An acidic helix beside an exposed strand poses a mixed chemical problem. A binder must accommodate clustered carboxylates, cover the nonpolar side chains between them, and offer hydrogen bonds to any backbone it buries. Such a site lies on the target here, a bacterial response regulator containing a CheY-like receiver domain and an HTH DNA-binding domain.

Target sequence: MNSLQSPPEFLQAILEGFVDGILVLTHQRQVLYANITAHRLCHRLAGTSVEHVPSEIWQVCEALIESHDLNPEKLFVIESEVECEEMTLRVRVQWLTLDGIECPCLLVRLQDQNQAVQMLAIAEAQNWRLTQRETQVWILRRSGLSRKRIAANLYISEDTVKKHLGNIKAKRQSYLDEEEWRLNYNSHNPNELCSA

Starting nanobody (VHH): ELQLVESGGGLVQAGGSLTVSCAASGFTFSDNWMGWSRQAPGKERELVAAISRRGRTNYADTVKGRFTISRDNAKNTLYLQMNSLKPEDTAMYYCAALILKAGGIYLRMYQYWGQGTQVTVSG

In silico complex, binder last:
């Protein structure tokens, strides 16, 4: 049998709901399975469909294959980071044995390192009541971009980015002062939070 | 101390050929993957070619058939032969070493870069 059966509906929903990309590959660089996140991340990395596994990902897979030849008794997990514009992708590769497939497969996990930071940055921007432009600046800043790269990304001057960061800092401080007051109030009147 | 020193860059006419090389020291050259990346002005760095410990090669689609990566383990030297050069190949070319670290079952692949050598294709 040369193809995988579709997983049960429950398991497929779990796989498609993963934040991380999941790929299952053969030793010949052929894709046996890819979830929707893997499709998105491969396209973002190399502009190709997942069927053309990006060379940056395949390089990690080849490292696992060759490392197994050196130490066949050890179970390796190989991890690498691949950078592209505004994304740092963590690639983890390990062996996977599947029923009905003679040779072990490669299980590839793709993690967007900036996604968790972006979700936190969006929540911070909402809490601090940032404007739309300030929110865009903050998300990029929290993702690690320099003022120059933020300016280039948003098509604005570096001086404008500096102004936005200053405003963000002031709004953050106002939020922290307000939150400290609320926590002191709530420590004296805890039941009022439950009625909101 | 790990060192990667590129050389052989220069100005070349479109359709011409050029070989860049990388002298490596400070690690066991033959035990590691090596590669070439490039960065054109205003663009992201891209992997051009890689060569494994066993000599297996991997190329970006943009250079496949035109570029050849090779290594001389006796001289600790990595090469990139570039043929049929196009103006789009103009970039700073960086030598890379791909080194596995950490013991036991969990390994991490790190990339180390040289200073680069400029290749300019006029046409």
């Amino acid at each position: 049998m040369n193809s995988l059966q579709s997983p049960p509906e429950f398991l497929q929903a779990i796989l498609e709901g993963f934040v991380d990309g999941i790929l299952v590959l053969t030793h010949q660089r052929q894709v046996l399975y890819a979830n929707i996140t893997a499709h998105r991340l491969c396209h973002r990395l190399a502009g190709t469909s997942v069927e053309h596994v990006p060379s940056e990902i395949w390089q990690v897979c080849e490292a696992l294959i060759e490392s197994h030849d050196l130490n066949p008794e050890k179970l390796f997990v190989i991890e690498s980071e691949v950078e592209c514009e505004e994304m740092t992708l963590r690639v983890r590769v390990q062996w996977l044995t599947l029923d009905g497939i003679e040779c072990p497969c490669l299980l590839v996990r793709l993690q967007d390192q900036n996604q968790a930071v972006q979700m936190l940055a969006i929540a911070e921007a909402q809490n601090w009541r940032l404007t739309q432009r300030e929110t865009q600046v903050w998300i990029l800043r929290r993702s690690g971009l320099s003022r120059k790269r933020i300016a280039a990304n948003l098509y604005i001057s570096e001086d404008t980015v500096k102004k936005h960061l200053g405003n963000i800092k002031a709004k953050r401080q106002s939020y922290l002062d307000e939150e400290e007051w609320r926590l002191n109030y709530n420590s004296h009147n805890p039941n009022e939070l439950c009625s909101a | 101390e790990l060192q990667l020193v590129e050389s052989g860059g220069g100005l070349v006419q479109a359709g011409g050929s050029l070989t860049v090389s990388c002298a490596a020291s400070g690690f066991t050259f033959s035990d590691n993957w090596m590669g070439w990346s490039r960065q054109a002005p205003g663009k992201e760095r891209e992997l051009v070619a890689a060569i494994s410990r066993r000599g297996r090669t991997n190329y970006a689609d943009t250079v496949k058939g035109r570029f050849t990566i090779s290594r001389d383990n006796a001289k600790n030297t990595l090469y990139l032969q570039m043929n049929s050069l196009k103006p789009e190949d103009t970039a700073m070319y960086y030598c890379a070493a791909l080194i596995l670290k950490a013991g036991g079952i969990y390994l991490r692949m790190y990339q180390y870069w040289g200073q680069g050598t400029q290749v300019t294709v006029s046409g």

Every structure and binding outcome described here is computed rather than measured. Numbering runs sequentially along each chain, not by an antibody scheme, and edited residues always belong to the binder.

In the starting design, the first current lead, CDR2 arginines R53, R54 and R56 form salt bridges with target E66, D69 and E62, respectively. In CDR3, L107 and M109 pair their backbones with the target strand at V77 and E79.

The design carrying R54->S/M109->V is predicted to underperform the current lead in binding. It gives up the arginine paired with target D69 and shortens the side chain lying against target S80. No reliable bound arrangement emerges, so the new contacts are unknown and neither edit can be singled out.

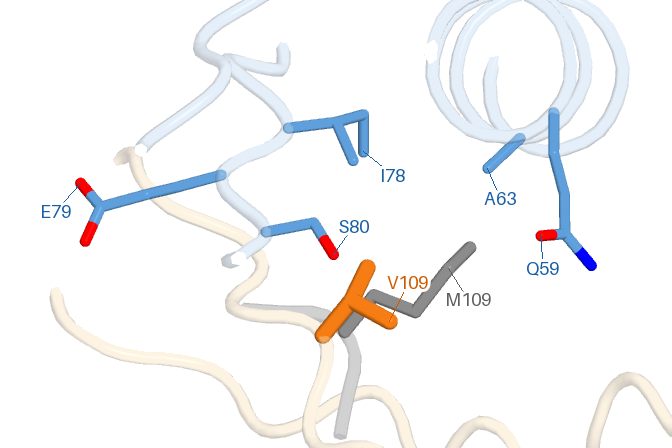
M109->V near target Q59, A63 and I78 to S80, with the old side chain gray, the new one orange and target residues blue. Each close-up shows one of several predicted models, with close polar atoms joined by dashes; the description keeps to bonds found in a majority of the models.

For I105->E/Y106->V, the predicted binding outcome against the current lead is a gain. In CDR3, I105 only grazes the target, whereas E105 makes a backbone hydrogen bond with target V77. V106 largely relinquishes the tyrosine's contact with that residue. Better strand pairing may outweigh the lost packing, and both edits are carried forward.

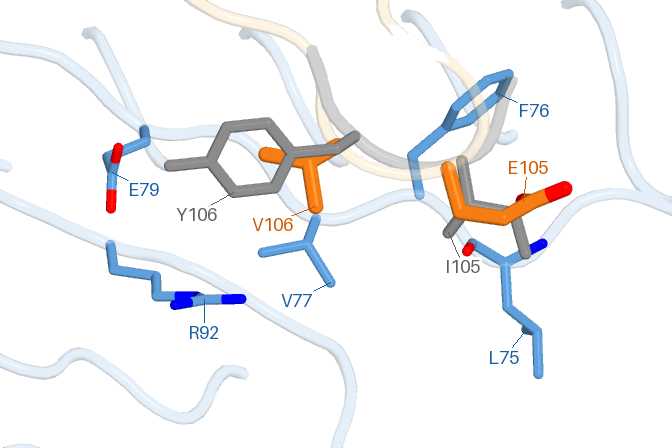
I105->E/Y106->V beside target L75, F76, V77, E79 and R92.

The R54->S/Q111->F design is modelled to associate with the target more readily than the current lead. S54 loses the salt bridge to target D69, while F111 in CDR3 skims target E56, S80 and E81, where glutamine had no lasting contact. These changes explain little, although binder W33 also gains contact with target Q59 and E62, and binder V106 with target E79. Both edits are kept.

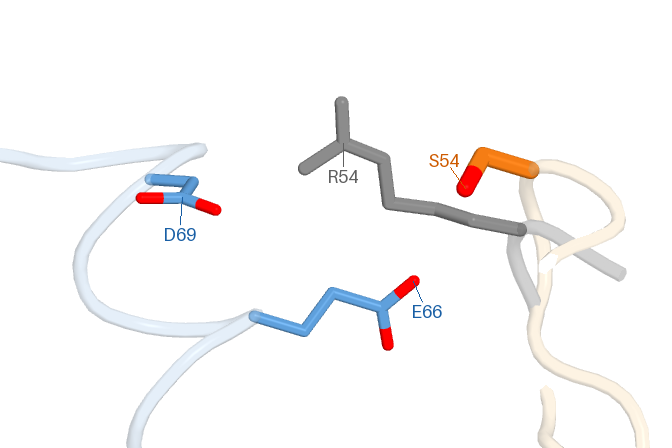
R54->S beside target E66 and D69.

In the model, M109->V/F111->R appears to leave the binder worse at binding than the current lead. V109 keeps the backbone bond to target E79 but loses methionine's reach to V60 and A63 on the target helix. R111 forms no salt bridge despite the nearby glutamates. Lost nonpolar contact is a plausible cause, and the pair is dropped.

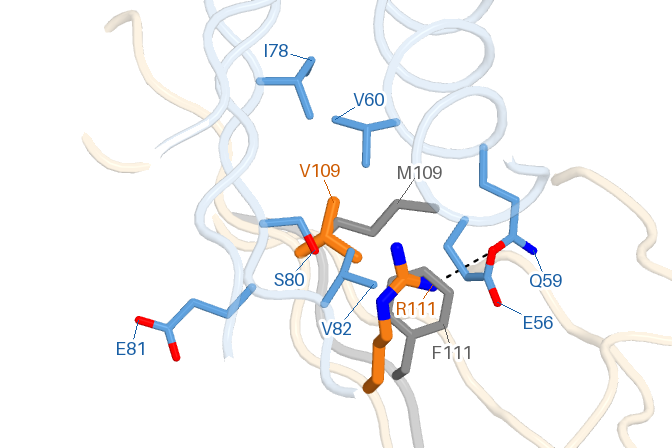
M109->V/F111->R among target E56, Q59, V60, S80 and E81.

With Y59->F/M109->G, binding is expected to decrease relative to the current lead. Position 59 in CDR2 loses only a glancing contact with target R29. G109 preserves the backbone bonds to target E79 and S80 but has no side chain to cover target V60 and A63, suggesting that backbone pairing is only part of this position's job.

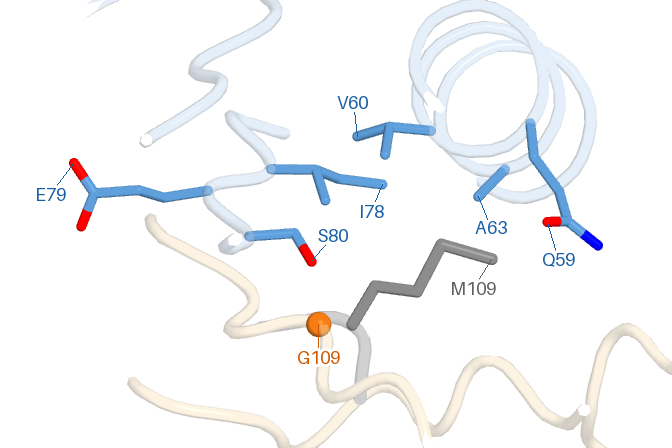
M109->G near target V60, A63, E79 and S80.

Carrying W33->N/L98->T, the binder falls short of the current lead in predicted binding. W33 in CDR1 lies across target Q59, E62 and E66 and hydrogen-bonds to the last, while L98 in CDR3 rests on target Q59. Their smaller, polar replacements scarcely reach the helix, and either retreat could account for the loss.

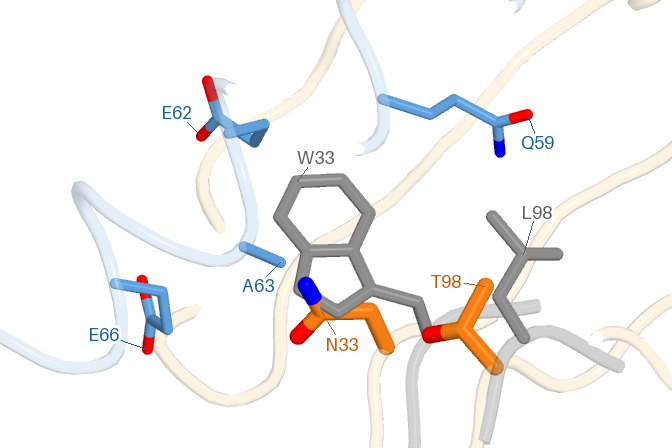
W33->N/L98->T facing target Q59, E62, A63 and E66.

The computed binding outcome for N58->D/L98->M, compared with the current lead, is a gain. In CDR2, D58 turns a hydrogen bond with target R29 into a salt bridge, while M98 maintains leucine's contact with target Q59. Pairing with a positive residue on this largely acidic site plausibly helps, though its effect is not isolated. Both edits are adopted.

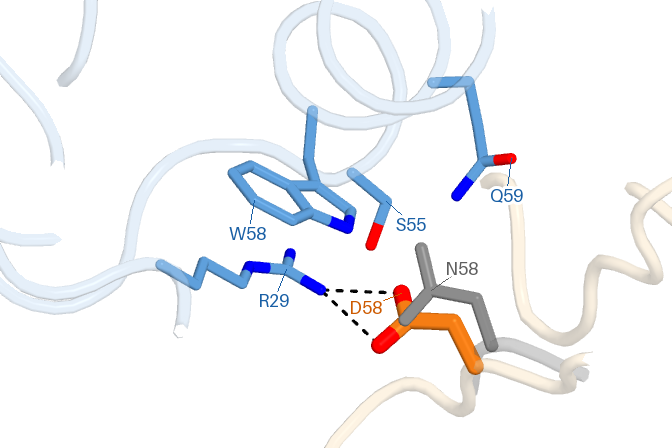
N58->D near target R29, S55, W58 and Q59.

The W33->A/K101->R design is predicted to engage the target more readily than the current lead. Alanine surrenders tryptophan's contacts with target A63 and E66, and position 101 in CDR3 makes no lasting contact before or after. Elsewhere, binder L100 settles against target A63, and the backbone bond between binder E105 and target V77, which had lapsed, returns. Removing the bulky ring may let CDR3 seat better. This design becomes the current lead.

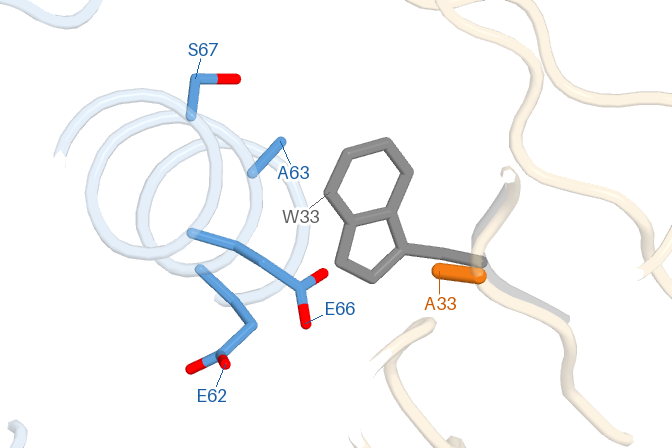
W33->A opposite target E62, A63, E66 and S67.

As modelled, V106->L/M109->L leaves binding no better or worse than in the current lead. Position 106 shifts its contact from target E79 to V77. L109 retains both backbone bonds and touches target V60 and A63, where methionine touches Q59, V60 and S80. These look like even exchanges of nonpolar contact, and the current lead stands.

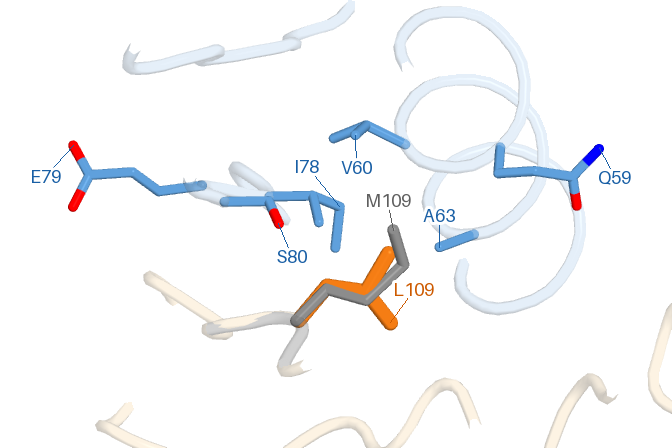
M109->L among target Q59, V60, A63, E79 and S80.

Once S52->N/R53->Y is introduced, binding is expected to fall below that of the current lead. N52 still hydrogen-bonds to target E66, and Y53 still lies against target E66 and L70. However, E66 loses its bonds to the binder backbone at 53 and to both the backbone and side chain of binder S54. The edits seem to disturb a CDR2 arrangement that cradles this carboxylate, besides removing a complementary charge.

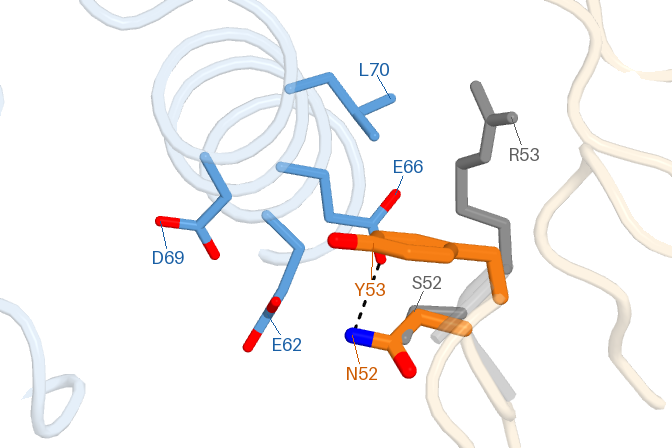
S52->N/R53->Y beside target E62, E66, D69 and L70.

The binder carrying S54->D/F111->G is predicted to underperform the current lead by a wide margin. Serine donates hydrogen bonds to target E66, whereas aspartate loses them and puts a negative charge near target E66 and D69. Glycine also removes the ring resting on target E56. Repulsion probably compounds the loss of contacts.

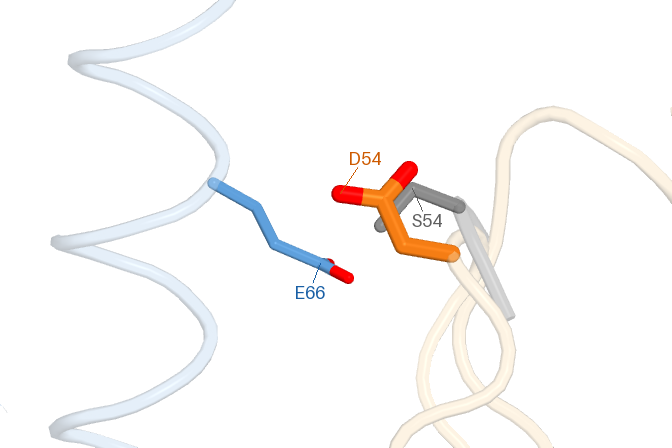
S54->D next to target E66.

For E105->L/M109->L, the modelled binding outcome against the current lead is a wash. L105 keeps the backbone bond to target V77 and adds contact with target K74 and F76, while L109 again holds the strand and reaches target V60 and A63. The added contact brings no evident net benefit, and neither edit is retained.

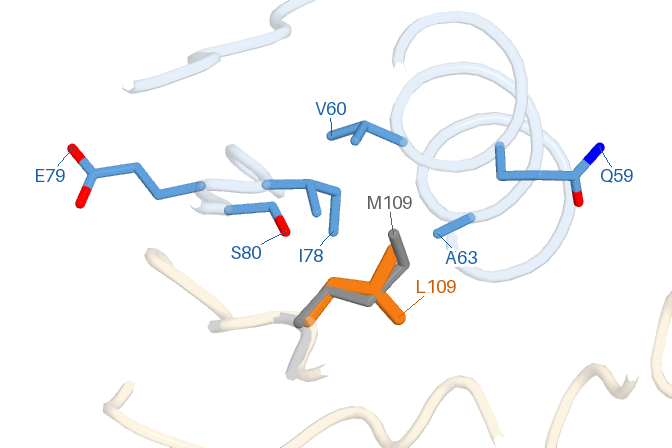
M109->L with target V60, A63 and I78 to S80.

The A50->L/F111->M design is computed to associate less readily than the current lead. In CDR2, A50 touches target Q59, and leucine extends to target S55 as well. M111 loses phenylalanine's contact with target E56, and binder L100 and M109 part from target A63 and Q59, respectively. Extra bulk at 50 may displace the binder, or the missing ring may be responsible.

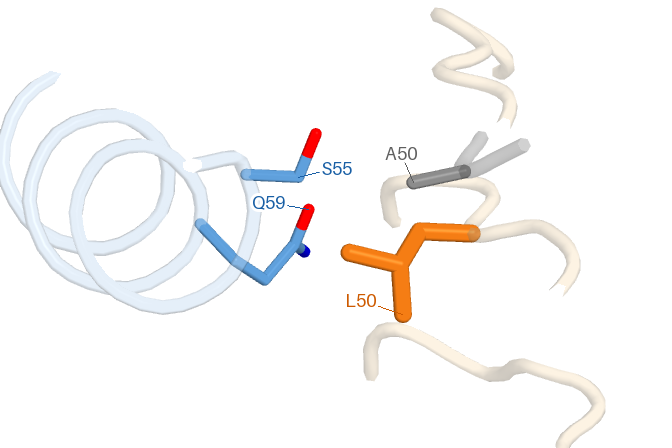
A50->L beside target S55 and Q59.

In the model, R53->K/M109->Y appears to make binding far worse than in the current lead. K53 stays against target E66 and L70 but loses its backbone bond to E66. Y109 keeps methionine's contacts and adds target A63 and I78, while binder L100 loses its hold on A63. The ring may crowd the space between helix and strand, so touching more residues need not mean fitting better.

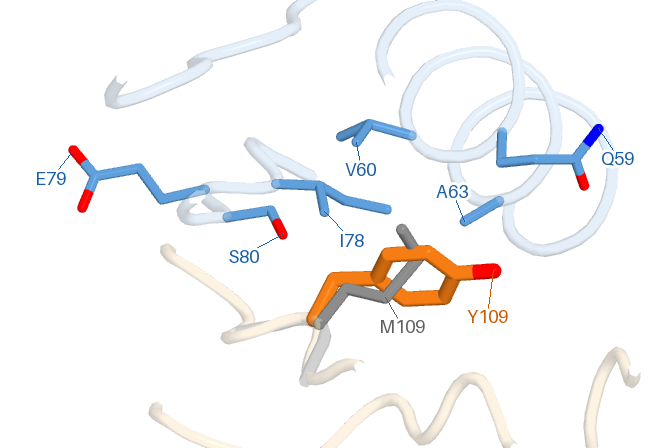
M109->Y among target Q59, V60, A63, I78 and S80.

With E105->L/V106->N, binding is expected to decline relative to the current lead. N106 touches target V77 and hydrogen-bonds to target E79, which valine simply lies against, but L105 disengages and loses the backbone bond to V77. Because L105 keeps that bond in the earlier design with V106, the polar asparagine may be what unsettles the strand.

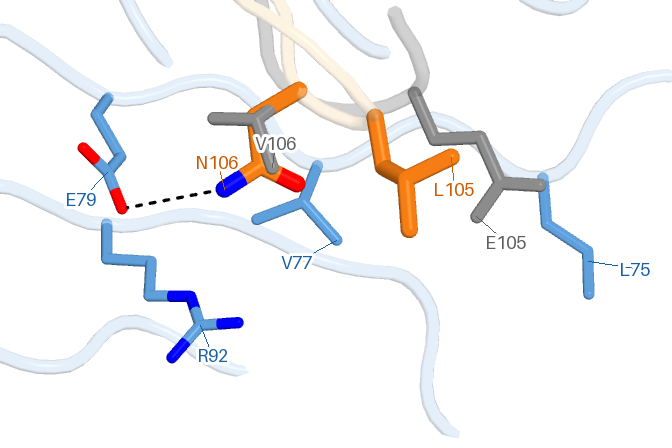
E105->L/V106->N near target L75, V77, E79 and R92.

Carrying A50->Y/M109->Y, the binder trails far behind the current lead in predicted binding. Y50 extends beyond target Q59 to E62, and Y109 adds target A63, yet binder M98 loses target Q59 and binder R53 loses its backbone bond to target E66. Crowding again seems likely. Both designs with Y109 fare very poorly, although neither tests it alone.

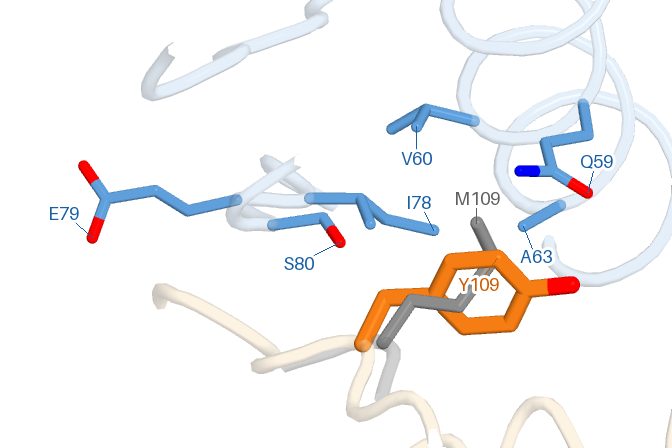
M109->Y facing target Q59, V60, A63, E79 and S80.

The predicted binding outcome for V106->I/M109->L is a draw with the current lead. I106 trades contact with target E79 for V77, and L109 preserves the backbone bonds while covering target V60 and A63. Similar aliphatic side chains appear interchangeable here, and the edits are not taken up.

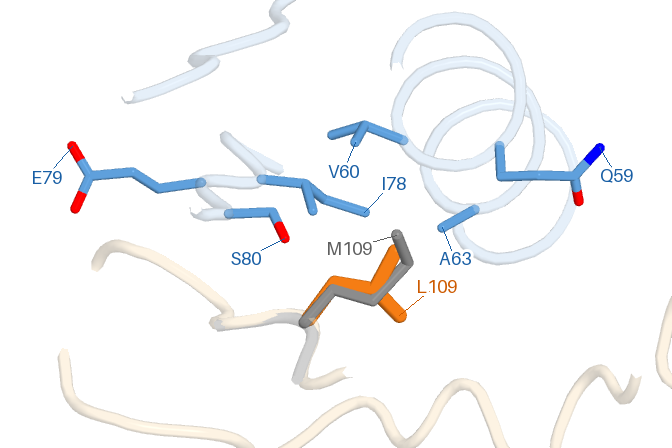
M109->L alongside target V60, A63, I78, E79 and S80.

The best design overall is the one completed by W33->A/K101->R, which also carries I105->E/Y106->V, R54->S/Q111->F and N58->D/L98->M. It is predicted to bind far better than the starting nanobody, and its interface is modelled with confidence.

Final sequence: ELQLVESGGGLVQAGGSLTVSCAASGFTFSDNAMGWSRQAPGKERELVAAISRSGRTDYADTVKGRFTISRDNAKNTLYLQMNSLKPEDTAMYYCAAMILRAGGEVLRMYFYWGQGTQVTVSG

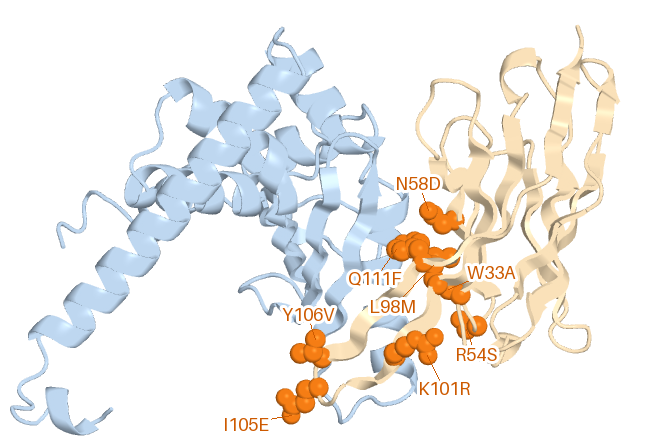
The whole final complex, with the target pale blue, the binder pale orange and side chains that differ from the start as orange spheres.

Since the edits come in pairs, preferences at single positions remain inferences. Along the target strand from V77 to S80, the predictions favor backbone hydrogen bonding through binder positions 105, 107 and 109. Binder L107 covers target F76 and I78, and binder R108 pairs with target E79. Binder position 106 suits valine, leucine or isoleucine, and 109 suits methionine or leucine, which reach the helix without aromatic bulk.

At the helix, the predictions favor hydrogen-bond donors around target E66, supplied by binder S52, R53 and S54, with binder R56 bridging to target E62 and D69. Nearby, an aspartate at binder 58 complements target R29. The favored binder is small at 33 and 50, and uses M98, L100 and F111 to cover target Q59, A63 and E56, respectively. The changes to avoid in the binder, on this evidence, are a negative charge at 54, added bulk at 50, asparagine at 106, and a residue at 109 as short as glycine or valine or as large as tyrosine.